A minibinder for a putative Se/S carrier protein from Clostridium

The target was a putative Se/S carrier protein-like domain-containing protein from Clostridium, or possibly a single domain of it.

Target sequence: MKEYYIIIFKNTHDVINGEKFLKEKGVKVNVMPTPALITQSCGISIKIDSEYIDMVKKFVEQDQLVVKNIYRRNDRGYTQL

Starting binder sequence: SEARVERLIQELERLLGDDSPETRAAIEEITRLFERELGLSAEEVVEWLIAQLNQPAEEVRKTLEHLAKKFPKHARALRRFLRAALRAIARQQ

A model of the two together, with the target as the first chain:
């Protein structure tokens, strides 16, 4: 499968704001159901392709995007960054 | 498998306290939507629907209303599930 990343937020409000922010920065995003194995998080998350992960990490480092966690998804499953 | 998906749907109907044809149809429509649009397996979608019953009612409402805005052709199914879920959450509290 093609590798992608899932951005986990603490609540739905943060997902909606994060989606808007990332779209404004030109990041291709898809809102998706949060994988059920990821507990203590809200029910939706943001999927991004691997080409955007370095840009998103910068936004988080610079406090422009507030996230709970980021997971990598590939054939081996989910890995928390 | 199709059999495991059916067992998960039946568990969801039990947790909802709602096995009506209308709610069943909504569950199946949401499952096909997420399979098609998001590449999730039917099992992953139904497991996610079950997981919503363990979320605060406010978060479930925000989640399903946002999804209804993103998929307006399926808003009726998403809101049907939302109503069933909110009733089930209320009974658990």
């Amino acid at each position: 499968m093609k590798e992608y990343y899932i951005i986990i937020f603490k609540n739905t409000h943060d997902v909606i704001n994060g989606e808007k922010f990332l779209k404004e920065k030109g990041v291709k995003v898809n809102v998706m159901p949060t994988p059920a194995l990821i507990t203590q998080s809200c029910g939706i998350s943001i999927k991004i392709d691997s080409e955007y992960i370095d840009m998103v990490k910068k936004f988080v480092e610079q406090d422009q995007l507030v996230v709970k966690n980021i997971y990598r998804r590939n054939d081996r499953g989910y890995t928390q960054l | 498998s199709e059999a495991r998906v059916e067992r998960l749907i039946q568990e969801l109907e039990r947790l909802l306290g709602d096995d009506s044809p209308e709610t069943r149809a909504a569950i199946e429509e949401i499952t096909r939507l997420f399979e098609r649009e998001l590449g999730l397996s039917a099992e992953e979608v139904v497991e996610w629907l079950i997981a919503q019953l363990n979320q605060p009612a406010e978060e479930v409402r925000k989640t399903l209303e946002h999804l209804a805005k993103k998929f307006p052709k399926h808003a009726r199914a998403l809101r049907r599930f939302l109503r069933a879920a909110l009733r089930a959450i209320a009974r658990q509290q």

All structures and effects on binding described here were computational predictions, plausible estimates rather than measured results.

The first mutant introduced Glu47Met/Glu59Ser into the starting binder, the initial parent. Glu47, in helix 3, had grazed target Ala36, and Glu59, in helix 4, had made a hydrogen bond to target Thr12. Predicted binding deteriorated after these edits, and both were dropped. Met47 remained at the fringe of target Ala36, while Ser59 only brushed target Thr12. Serine was probably too short to maintain the hydrogen bond, although the effects of the two edits could not be separated.

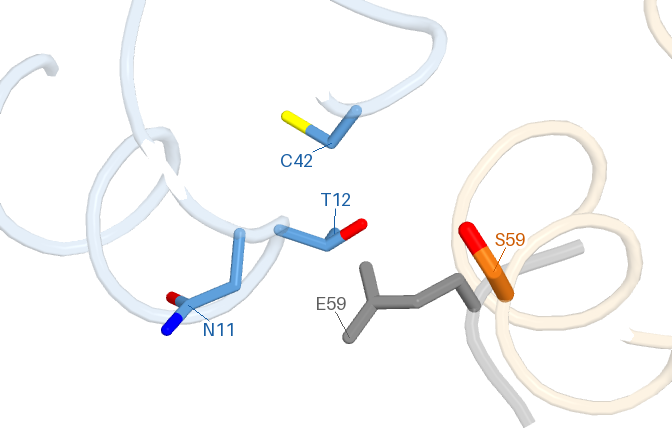
Glu59Ser beside target Asn11, Thr12 and Cys42, with the old side chain in gray, the new one in orange and the target's residues in blue. Here and below, any dashes link polar atoms that lie close in one sampled model; a bond that most other predictions lack is treated as absent in the text.

Gln52His changed a helix 3 residue that had lightly touched target Gly43. The edit made for an essentially unchanged binder in the prediction and was not kept. His52 found no lasting contact, and packing was lost between binder Leu38 and target Pro33 and between binder Trp48 and target Gly43, apparently at little cost.

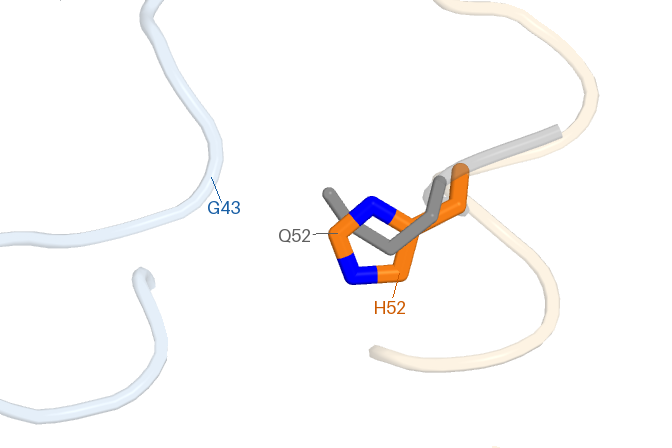
Gln52His near target Gly43.

Leu67Lys replaced a helix 4 leucine that had rested against target Ile44. With the parent as the baseline, it sharply lowered predicted affinity and was discarded. The mutant could not be placed reliably on the target, so its contacts were unknown. The likely difficulty was that a lysine confined against a hydrophobic side chain must shed water without gaining a partner for its charge.

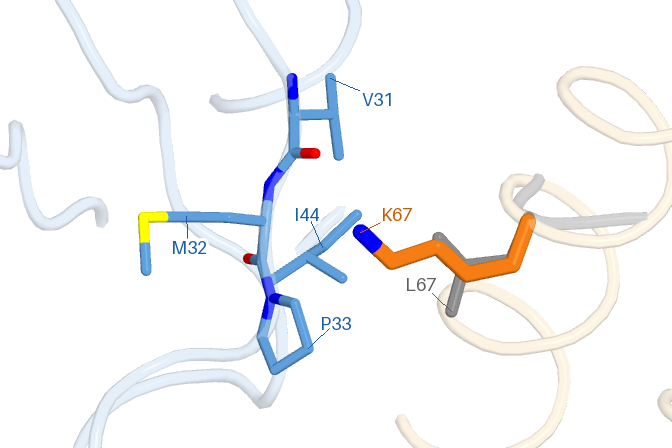
Leu67Lys, superimposed on the parent's pose, with target Val31, Met32, Pro33 and Ile44.

Glu2Arg/Leu64Phe altered positions in helices 1 and 4, neither of which had been in steady contact with the target. The outcome was a large gain in predicted binding, and this mutant became the parent. Neither new residue engaged the target, so the contacts did not explain the gain. Phenylalanine may have improved the binder's internal packing behind the binding face of helix 4, but neither edit was tested alone.

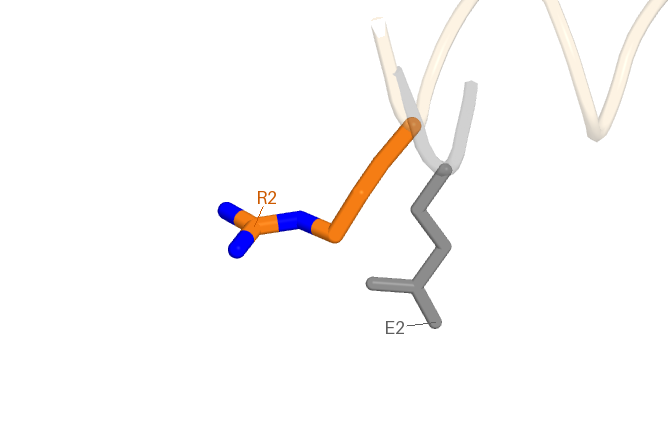
Glu2Arg, with no target residue near enough to be shown.

Phe34Leu removed an aromatic ring in helix 2 that had lain against target Pro33. According to the prediction, this mutant bound far worse than the parent, which was retained. Leu34 scarcely reached the proline, and binder His66 and Leu67 both lost their packing against target Ile44. Aromatic faces pair well with proline rings, and the losses in helix 4 suggested that this pairing also helped to seat the binder as a whole.

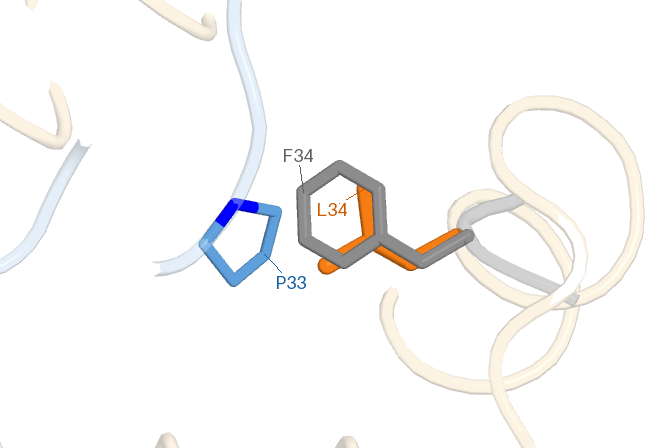
Phe34Leu beside target Pro33.

Glu58Gly removed a helix 4 side chain that had no persistent contact with the target. Predicted binding improved, and the edit was carried forward. Gly58 likewise made no steady contact, and binder His66 ceased to pack against target Ile44. The contacts offered no explanation for the gain, nor did the usual tendency of glycine to destabilize helices.

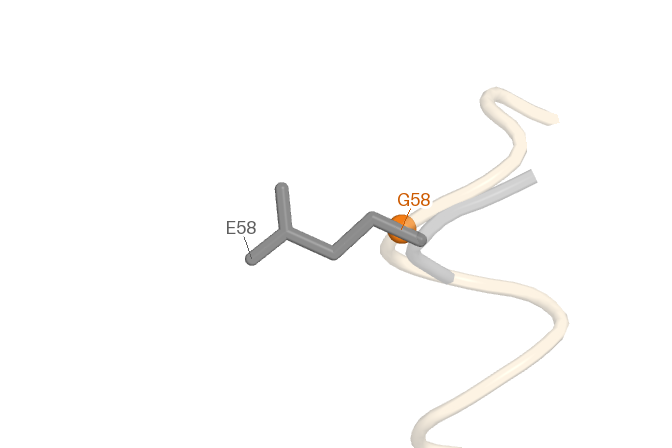
Glu58Gly, with no target residue within drawing distance.

Thr63Ser took a methyl group from a helix 4 residue that, in the parent, had hydrogen-bonded to target Thr12 and packed against target Ile44. It made for a better binder in the model and passed into the parent. Ser63 kept the contact with the isoleucine but not the hydrogen bond. Binder Lys70 gained packing against target Val31, while binder Trp48 lost its packing against target Gly43. The smaller, unbranched side chain may have let helix 4 settle more comfortably on the target.

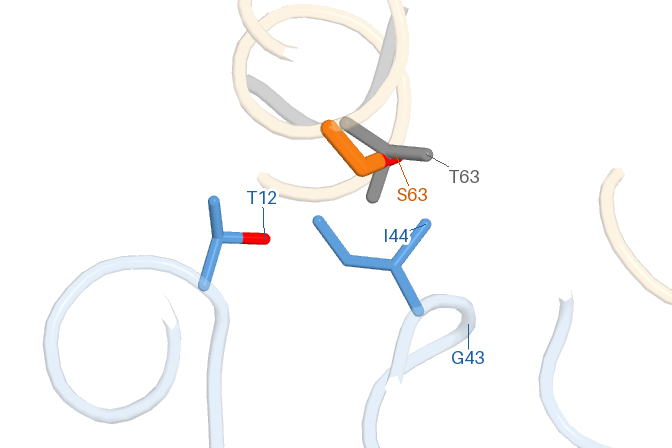
Thr63Ser with target Thr12, Gly43 and Ile44.

Ser63Phe placed a large ring at the same position, where serine had touched target Ile44. Relative to the parent, it greatly lowered computed affinity, and serine stayed. Phe63 spread across target Cys42, Gly43 and Ile44, but binder Gln55 lost its hydrogen bond to the backbone of target Ser41, and binder Glu59 lost its packing against target Asn11. The ring probably acted as a wedge, enlarging its own contact at the expense of its neighbors.

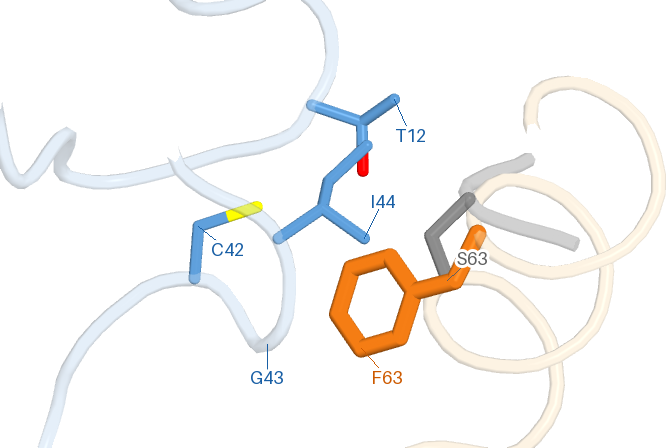
Ser63Phe among target Thr12, Cys42, Gly43 and Ile44.

Leu38Phe/Gln55His changed a helix 2 leucine that had leaned on target Met32 and the loop glutamine that had bonded to the backbone of target Ser41. The outcome was no real change in predicted binding, and the parent stood. Phe38 packed against target Asn30, Met32, Pro33 and Lys47 and made backbone hydrogen bonds with target Tyr4 and Arg73, and binder Gly39 added a backbone bond to that arginine. His55, however, packed against target Cys42 in place of the former hydrogen bond, and binder Leu40 left target Pro33. Gains and losses may have canceled, or the added contacts may have been worth little.

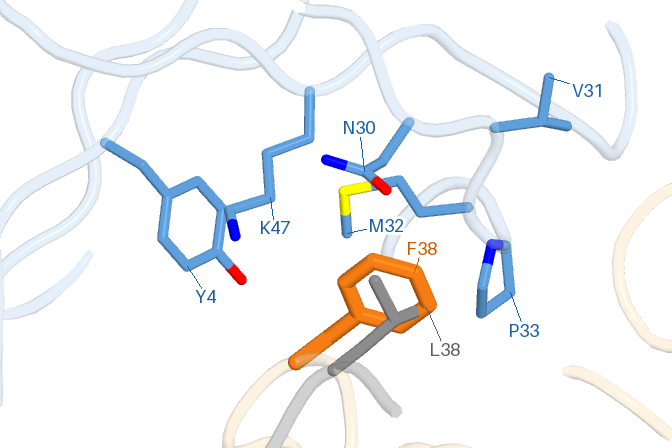
Leu38Phe with target Tyr4, Asn30, Val31, Met32, Pro33 and Lys47.

Glu47Ile/Gln52Ser replaced two helix 3 residues that had grazed target Ala36 and Gly43, respectively. The mutant was predicted to bind worse than the parent and was set aside. Ile47 still only brushed the alanine, and Ser52 had no stable contact, changes too small to explain the loss. Both mutants with a hydrophobic residue at position 47 had now fared worse, hinting that glutamate suited this peripheral site, but each had carried a second edit.

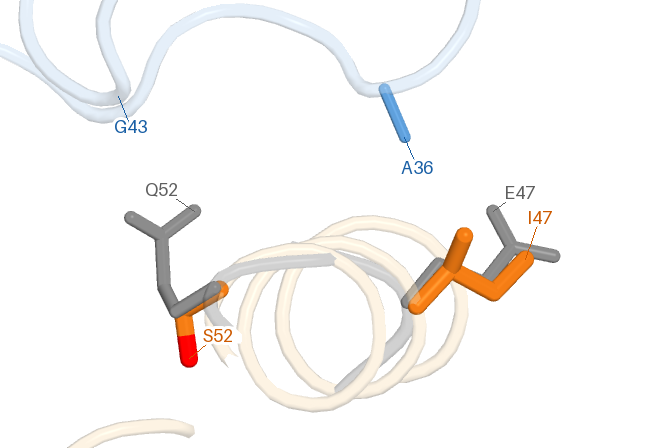
Glu47Ile/Gln52Ser near target Ala36 and Gly43.

Glu59Tyr replaced a glutamate that had packed against target Asn11 and hydrogen-bonded to both the backbone and the side chain of target Thr12. Modeled binding deteriorated severely, and the edit was rejected. Tyr59 kept the packing but lost the hydrogen bonds, and a new bond from binder Ser63 to target Thr12 did not compensate. A carboxylate can accept hydrogen bonds from a backbone amide and a hydroxyl at once, an arrangement that presumably neither the bulky tyrosine nor the short serine tried earlier could reproduce.

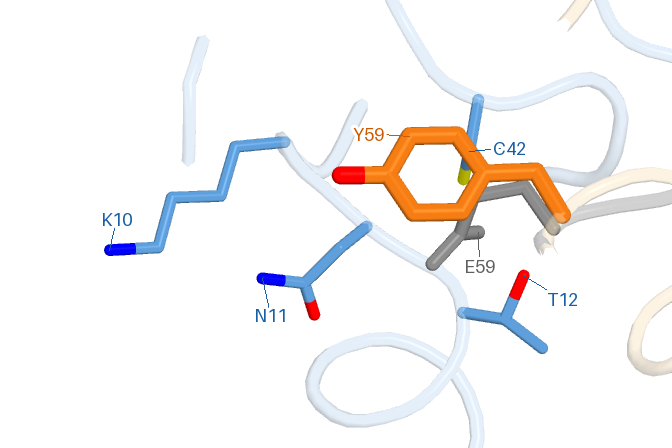
Glu59Tyr with target Lys10, Asn11, Thr12 and Cys42.

Gln55Met exchanged the loop glutamine, hydrogen-bonded to the backbone of target Ser41, for a nonpolar residue of similar length. It made for a comparable binder in the prediction and was not adopted. Met55 lay against target Cys42 instead, as histidine had. Packing on the cysteine seemed to be a fair exchange for the hydrogen bond.

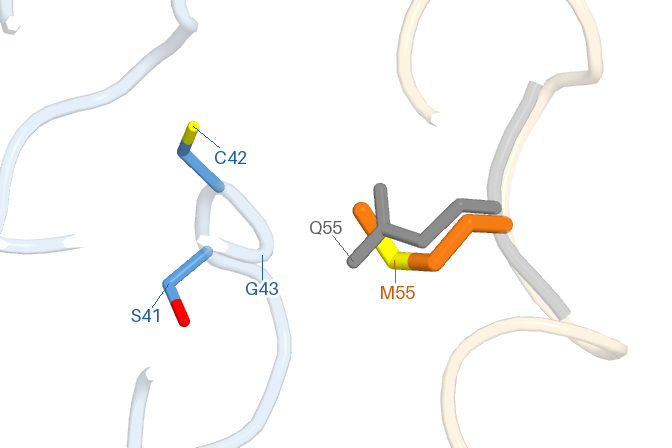
Gln55Met beside target Ser41, Cys42 and Gly43.

Trp48Leu removed a helix 3 indole that had rested on target Pro33 and hydrogen-bonded to the backbone of target Gly43. Against the parent, it lowered predicted affinity steeply, and tryptophan was kept. Leu48 touched target Met32, Pro33 and Pro35, but its side chain had no hydrogen bond to offer. The surrounding interface rearranged: binder Gln52 took over the bond to target Gly43, binder Ala51 met target Ala36, and binder Leu40 moved from target Pro33 to Tyr4. Hydrogen bonds from binder Glu44 to target Tyr78 and from binder His66 to target Glu19 disappeared. By combining a broad face with a directional bond, the indole had probably fixed the binder's orientation.

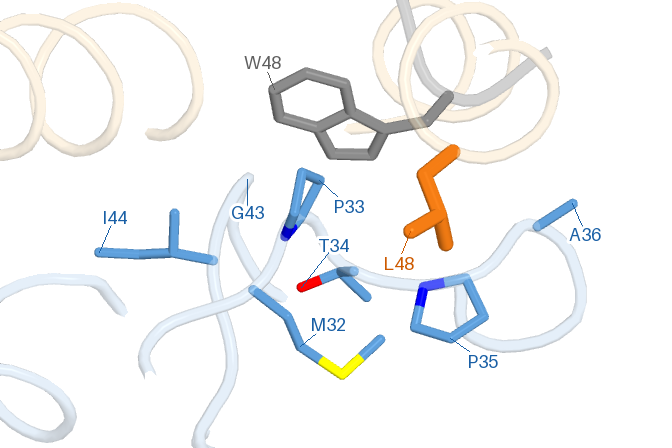
Trp48Leu with target Met32 through Ala36, Gly43 and Ile44.

Phe34Gln put a polar amide in place of the helix 2 ring that had covered target Pro33. The outcome was a loss of predicted binding, and the parent was unchanged. Gln34 still packed against the proline, which may explain why the loss was milder than that caused by leucine in an earlier parent. A flat amide on a longer side chain could plausibly supply some of the ring's reach, though little of its hydrophobic surface.

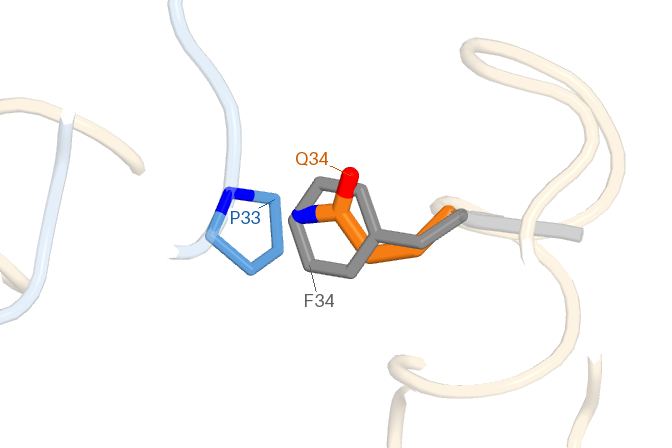
Phe34Gln beside target Pro33.

Phe34Leu/Leu40Arg altered both that phenylalanine and a leucine in the following loop, each of which had contacted target Pro33. According to the prediction, the mutant bound far worse than the parent, and it was dropped. No dependable model of the complex emerged. Phe34Leu had already been very damaging alone, so any further cost of bringing a charge to the nonpolar patch around the proline remained uncertain.

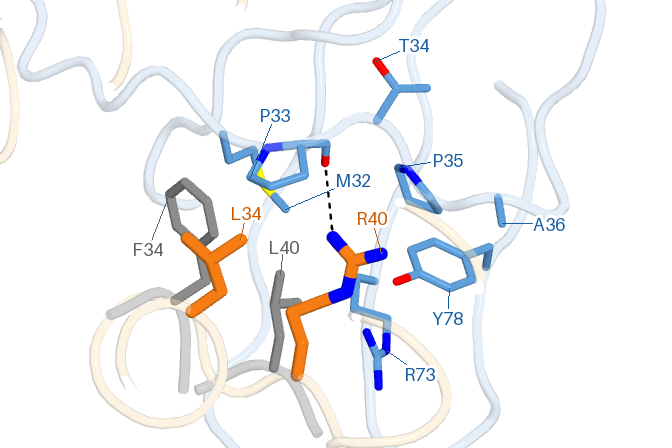
Phe34Leu/Leu40Arg with target Met32 through Ala36, Arg73 and Tyr78.

Ile50Met changed a helix 3 residue that had made no consistent contact with the target. Predicted binding remained comparable, and isoleucine was retained. Met50 also stayed out of the interface, and the binder presumably accommodated one hydrophobic side chain about as well as the other.

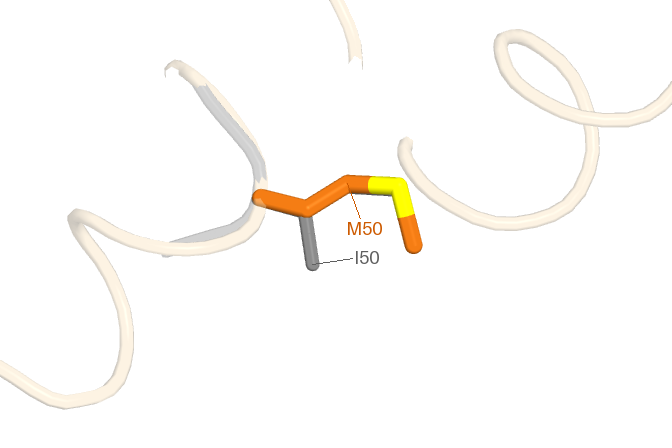
Ile50Met, with no target residue close enough to appear.

Gln52Ile placed a branched hydrocarbon where glutamine had skimmed target Gly43. It made for much the same binder in the model and was not carried forward. Ile52 touched the glycine just as lightly, and binder Ser63 gained a hydrogen bond to target Thr12. Together with the histidine mutant, this suggested that the side chain at position 52 contributed little.

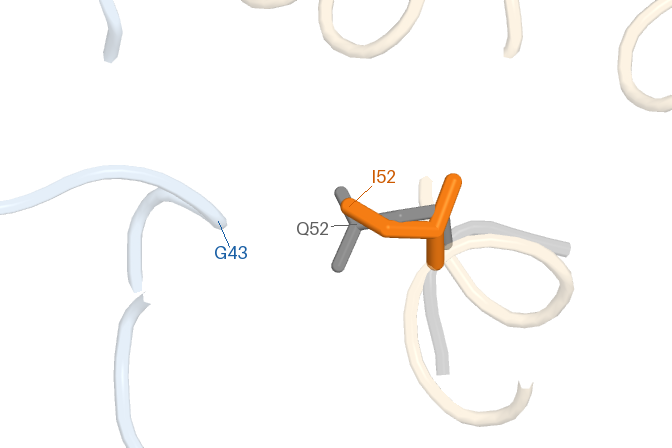
Gln52Ile near target Gly43.

The best design of the series carried Glu2Arg/Glu58Gly/Thr63Ser/Leu64Phe. It was predicted to bind far better than the starting binder, and its interface was modeled with confidence.

Final binder sequence: SRARVERLIQELERLLGDDSPETRAAIEEITRLFERELGLSAEEVVEWLIAQLNQPAGEVRKSFEHLAKKFPKHARALRRFLRAALRAIARQQ

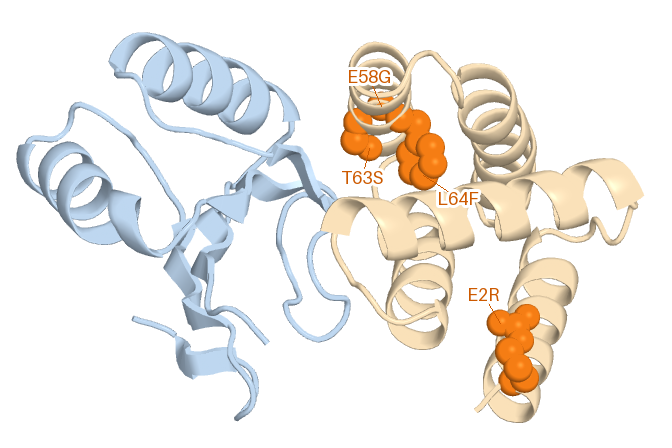
The final complex, with the target in pale blue, the binder in pale orange and the side chains that differ from the starting binder as orange spheres.

The predictions favored a binder that surrounded target Pro33 with aromatic and nonpolar side chains. Binder Phe34 and Trp48 carried this part of the interface, with Leu40 alongside and Leu38 on target Met32, and the tryptophan also bonded to the backbone of target Gly43. Against target Ile44, they favored a hydrophobic residue at binder position 67 and a small one at 63, where serine outranked both threonine and phenylalanine. At target Thr12, they favored the carboxylate of binder Glu59. Other polar contacts, from binder Glu44 to target Arg73 and Tyr78 and from binder His66 and Lys70 to target Glu19, were present in the final model but were never tested by an edit at those positions.

The predictions weighed against replacing either aromatic residue with leucine, introducing a charge at position 67, adding bulk at 63 or giving up the glutamate at 59, and less certainly against a hydrophobic residue at 47. Binder positions 50, 52 and 55 tolerated the single edits tried. The predictions also favored keeping Gly58 and the pair Arg2 and Phe64, although none of them steadily touched the target, whereas mutants with more extensive contacts at positions 38, 48 and 63 brought no gain in expected binding.